Q: The target is a helix-turn-helix domain protein, with this sequence: MFAMRYKMIGLKIAYYRKMRGYTQGQLAGKIGISTTYLGQIERGNNGKSYSLETLLSIAVGLDIDVNLLLSSSENI

The starting antibody Fv is: VH: QITLKESGPTLVKPTQTLTLTCTVSGFSLSSTDINWIRQPPGKALEWLGVILDNDLKAYNAAFMSRLTITKDNSKNQVVLTMNNMDPVDTATYYCARFPNDDGPNGFDYWGQGTLVTVSS VL: DIQMTQSPSSLSASVGDRVTITCKASQDIRRWLAWYQQKPGKAPKLLIYDASKRYTGVPDRFSGSGYGTDFTFTISSLQPEDIATYFCQQIFEISPTFGQGTKLEIK

A: Every structure and binding outcome here comes from computation rather than experiment.

Q: With residues numbered sequentially along each chain, what does heavy A58L do?

A: It comes out ahead in the prediction and is carried forward. Heavy Ala58, in CDR-H2, only grazes target Asn75 and Ile76, whereas leucine rests against Leu11 and Tyr15 on a target helix. Covering that hydrophobic patch probably outweighs the hydrogen bonds lost elsewhere, from heavy Tyr59 to the backbone of target Asn75 and from light Arg30 to that of target Asp63.

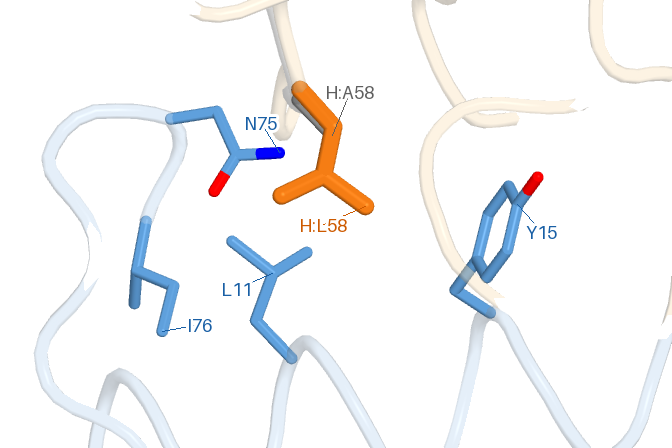
Heavy A58L is shown with the old side chain in gray, the new one in orange, and target Leu11, Tyr15, Asn75 and Ile76 in blue. Only one of the repeated predictions is pictured each time, with dashes for its possible hydrogen bonds; only those that persist from model to model count as bonds in the text.

Q: What about heavy D102S, in CDR-H3?

A: Predicted affinity is about the same, so the edit is not kept. The aspartate brushes target Gln26 and the serine brushes target Gly21, which suggests there is little to lose or gain.

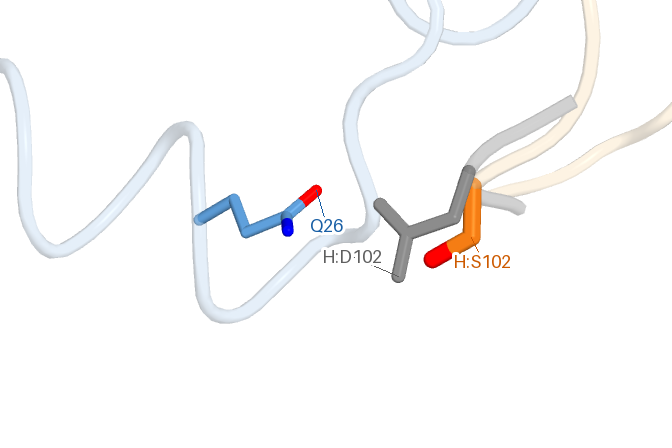
Heavy D102S is shown beside target Gln26.

Q: How does light I94M fare?

A: It is level with the best design so far and is set aside. Light Ile94, in CDR-L3, lies against target Lys12, Tyr15 and Tyr16, while methionine retains only the Tyr15 packing. Both hydrogen-bond to target Tyr16 through their backbone, which may be why the side chain can change.

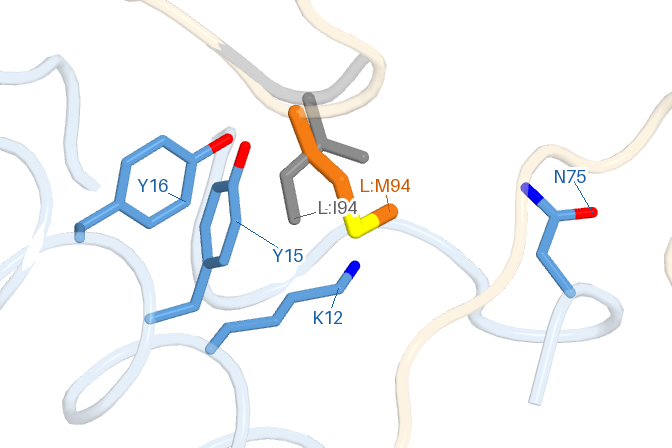
Light I94M is shown with target Lys12, Tyr15, Tyr16 and Asn75.

Q: And light W32L, in CDR-L1?

A: This candidate is expected to be a much weaker binder, so tryptophan stays. Light Trp32 sits against target Arg20 and Asp63 and donates a hydrogen bond to the aspartate. Leucine still meets the arginine but loses both interactions with the aspartate. It has neither a broad ring nor a side-chain donor, and either lack could contribute.

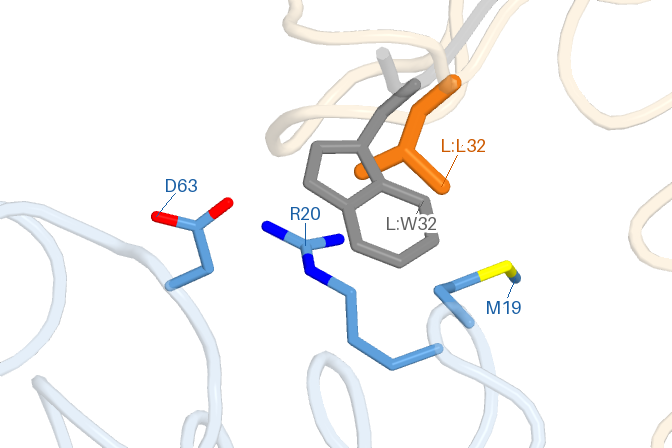
Light W32L is shown with target Met19, Arg20 and Asp63.

Q: What happens with heavy L58D?

A: It brings a large predicted loss and is dropped. Aspartate forms a salt bridge with target Lys12 but gives up the leucine's contacts with target Leu11 and Tyr15. A charge beside that hydrophobic patch is probably costly to strip of water. Heavy Leu52 and Leu56 pick up contacts with target Tyr15 and Met8, respectively, but other packing is lost, including that of heavy Met64 with target Asn75.

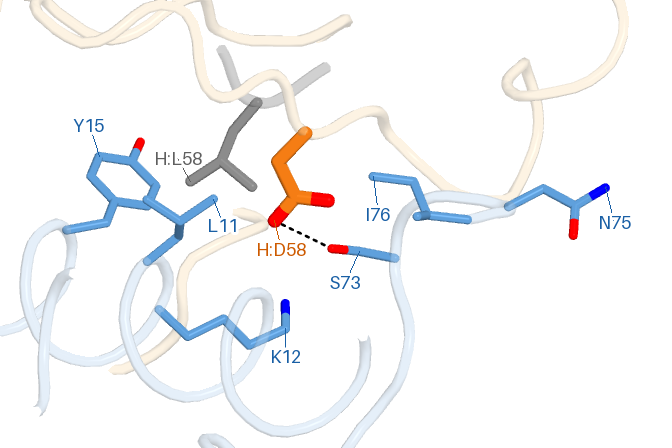
Heavy L58D is shown among target residues including Leu11, Lys12 and Tyr15.

Q: What does heavy L56G do, in the same loop?

A: It is expected to help, and it joins heavy A58L in the best design so far. Heavy Leu56 leans on target Leu11, which glycine hardly reaches, and heavy Leu58 loses its contact there too. Meanwhile, heavy Phe98 gains contact with target Lys18, and light Pro96 with target Tyr15. These changes do not clearly explain the gain, though glycine's flexibility may let the loop settle more comfortably.

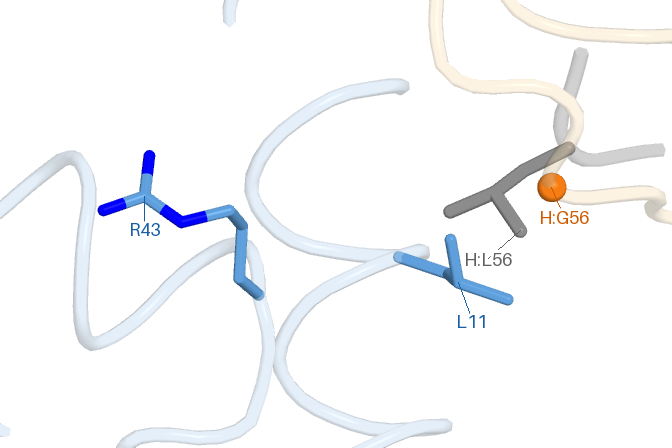
Heavy L56G is shown with target Leu11 and Arg43.

Q: How about heavy L58F + heavy D101S?

A: The pair makes no real difference in the prediction, and neither edit is kept. Heavy Leu58 now rests on target Tyr15, while phenylalanine also reaches target Met8, Leu11, Lys12 and Asn75. In CDR-H3, serine settles against target Thr23, which heavy Asp101 only skims. Other contacts come and go, with light Ile91 losing target Met19, for example. A wider footprint at one position need not improve the whole, although the effects of these edits cannot be separated.

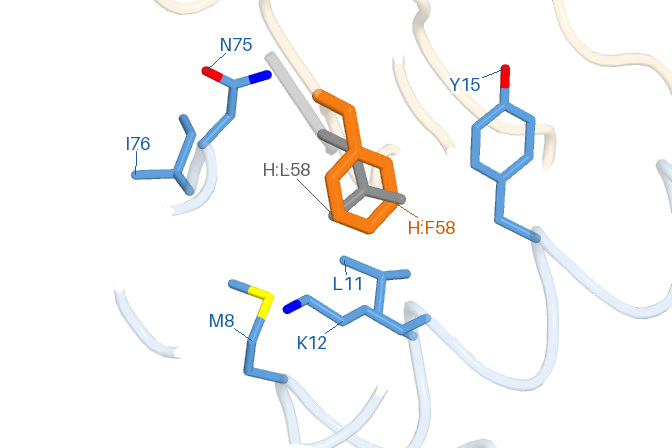
Heavy L58F is shown with target Met8, Leu11, Lys12, Tyr15, Asn75 and Ile76.

Q: What comes of heavy G103M?

A: Predicted binding is essentially unchanged, and glycine stays. Neither residue makes a lasting contact with the target from this CDR-H3 position, so the added bulk seems to go unused. Heavy Leu58 regains target Leu11, with no evident benefit.

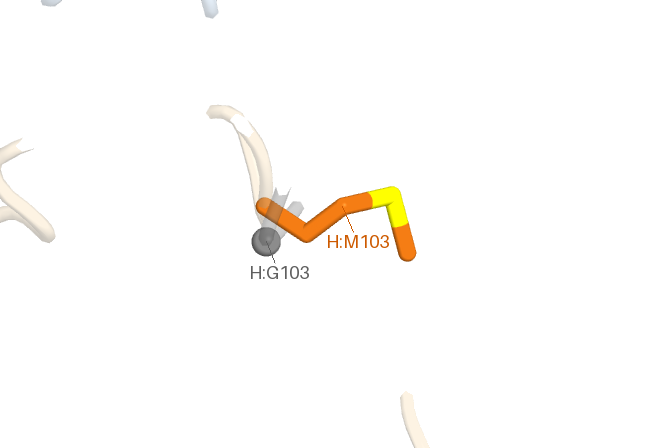
Heavy G103M is shown with no target residue close enough to be drawn.

Q: And heavy N105A, also in CDR-H3?

A: It comes out even with the best design so far and is not adopted. Heavy Asn105 hydrogen-bonds to the backbone of target Gly21; alanine loses that bond and nestles against target Arg20 instead. Around target Tyr15, heavy Asn35 gains a hydrogen bond and heavy Trp47 makes contact, while light Pro96 loses its contact. The exchanges may roughly cancel.

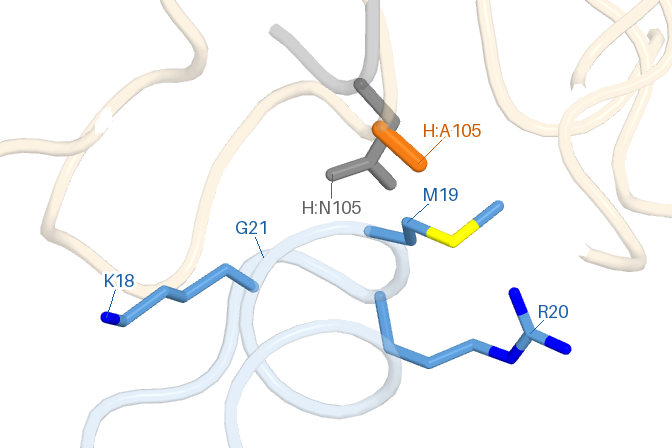
Heavy N105A is shown with target Lys18, Met19, Arg20 and Gly21.

Q: What does light E93D change?

A: It is expected neither to help nor to hurt, so glutamate remains. Light Glu93, in CDR-L3, lies along target Leu68. The shorter aspartate keeps the charge but only grazes target Tyr16, Met19 and Leu68. The lost contact may be minor, or offset as heavy Leu52 and Leu58 gain contacts on the target helix.

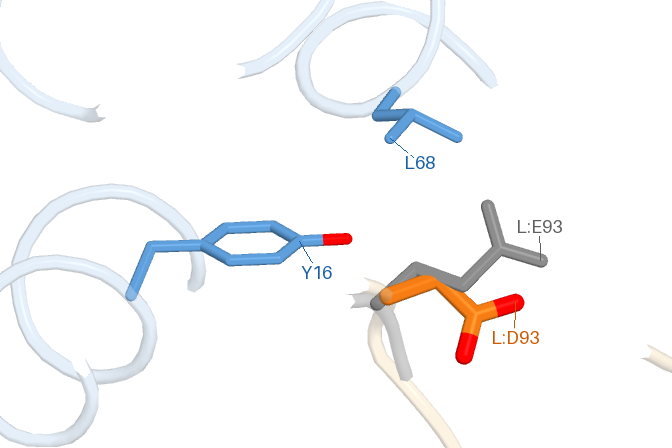
Light E93D is shown with target Tyr16 and Leu68.

Q: How does heavy D102S fare with heavy Gly56 in place?

A: Again the prediction hardly moves, and the edit is left out. Here heavy Asp102 has a hydrogen bond to target Gln26, which serine trades for a faint contact with target Gly21. Such a bond may be worth little when water can satisfy the same groups.

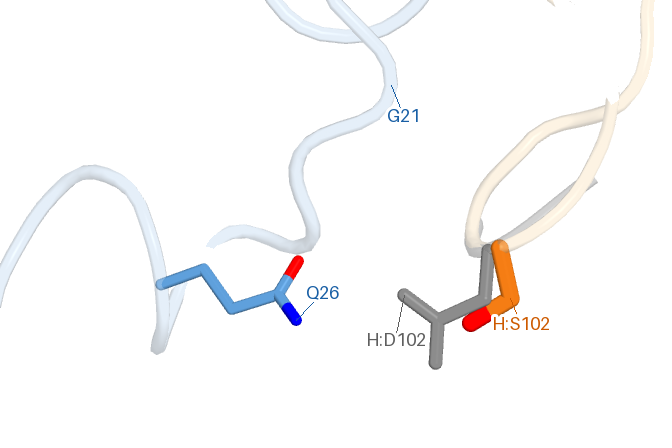
Heavy D102S is shown with target Gly21 and Gln26.

Q: What about light W32Y + light I91L?

A: This candidate is expected to bind about as well as the best design so far, and it is not carried forward. Like tryptophan, tyrosine lies against target Arg20 and hydrogen-bonds to target Asp63, and it packs against that aspartate too. In CDR-L3, light Leu91 preserves the isoleucine's contact with target Met19 and its backbone hydrogen bond to target Arg20. Set beside light W32L, this suggests that position 32 needs an aromatic ring with a donor, though tyrosine is not tested alone.

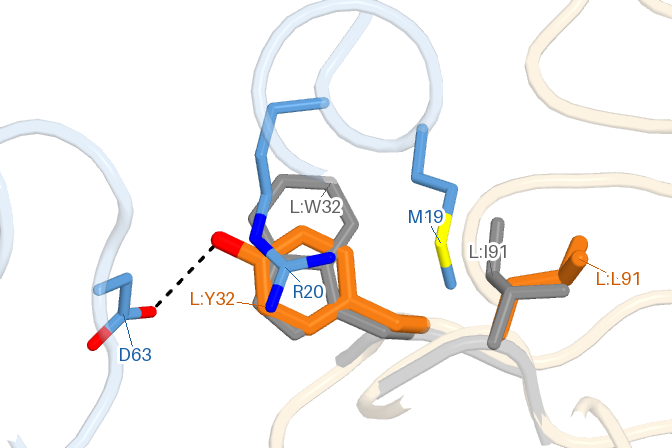
Light W32Y + light I91L is shown with target Met19, Arg20 and Asp63.

Q: And heavy F98V + light F92Y?

A: Predicted affinity is higher, and both edits enter the best design so far. In CDR-H3, valine keeps the phenylalanine's contact with target Met19 but lets go of target Lys18. In CDR-L3, light Tyr92 retains the backbone hydrogen bond to target Arg20 and adds packing against target Ile64 and Leu68. It also hydrogen-bonds to the backbone of target Asp65, presumably through its new hydroxyl. Elsewhere, heavy Leu52 gains target Leu11 and Tyr15, and heavy Leu58 regains target Leu11. The hydroxyl is a plausible contributor, but the credit belongs to the pair.

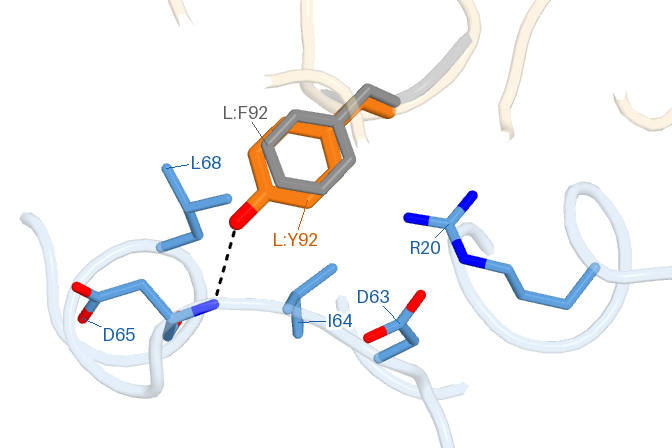
Light F92Y is shown with target Arg20, Asp63, Ile64, Asp65 and Leu68.

Q: What does light R30K do, in CDR-L1?

A: There is no clear predicted gain or loss, so arginine stays. Light Arg30 forms a salt bridge with target Asp63, rests against it and hydrogen-bonds to its backbone. Lysine keeps only the salt bridge, suggesting that a positive charge is enough here.

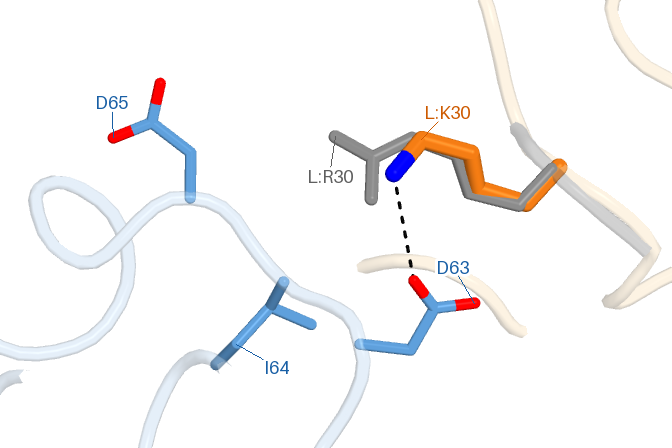
Light R30K is shown with target Asp63, Ile64 and Asp65.

Q: How does heavy N54Q fare?

A: It ties in the prediction and is not kept. Heavy Asn54, in CDR-H2, skims target Leu11, and the longer glutamine makes equally slight contact with target Ala14, Glu42 and Arg43. Neither amide appears to find a firm partner.

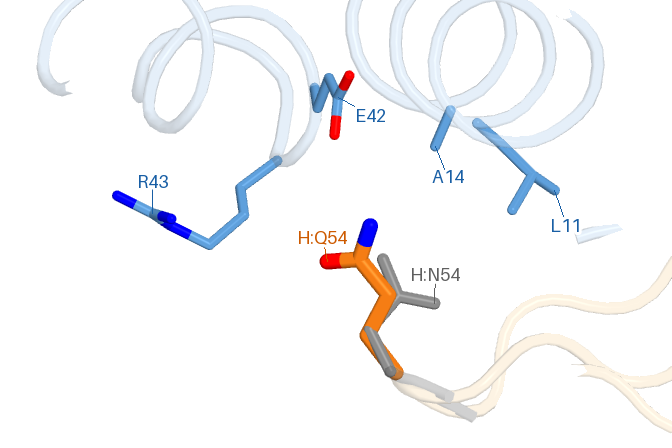
Heavy N54Q is shown with target Leu11, Ala14, Glu42 and Arg43.

Q: Which design is best overall?

A: It carries heavy A58L + heavy L56G + heavy F98V + light F92Y. It is expected to be a much stronger binder than the starting design, and its interface is modelled with confidence. Its sequence is: VH: QITLKESGPTLVKPTQTLTLTCTVSGFSLSSTDINWIRQPPGKALEWLGVILDNDGKLYNAAFMSRLTITKDNSKNQVVLTMNNMDPVDTATYYCARVPNDDGPNGFDYWGQGTLVTVSS VL: DIQMTQSPSSLSASVGDRVTITCKASQDIRRWLAWYQQKPGKAPKLLIYDASKRYTGVPDRFSGSGYGTDFTFTISSLQPEDIATYFCQQIYEISPTFGQGTKLEIK

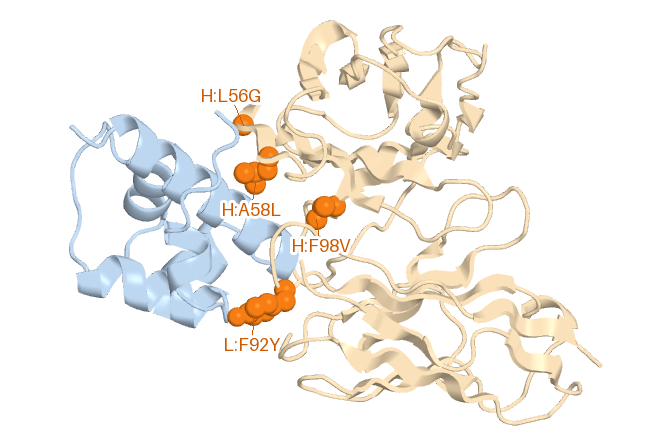
The final complex is shown with the target in pale blue, the binder in pale orange and the side chains that differ from the start as orange spheres.

Q: What does this target want from a binder?

A: The predictions favor hydrophobic cover over target Leu11 and Tyr15, supplied by heavy Leu52 and Leu58, with heavy Val50 and light Ile94 also meeting the tyrosine. Nearby, they prefer glycine to leucine at heavy position 56. Heavy Asp33 and Asp53 form salt bridges with target Lys18, though no edit tests them.

Around target Arg20 and the stretch from Asp63 to Leu68, they favor aromatic side chains that can also hydrogen-bond: light Trp32, and light Tyr92 when paired with heavy Val98 against target Met19. Either arginine or lysine at light position 30 can partner target Asp63.

The edits to avoid are aspartate at heavy position 58, even with its new salt bridge, and leucine in place of the ring at light position 32. Little is predicted to come from the substitutions tried at heavy positions 54, 102, 103 and 105 or light positions 93 and 94.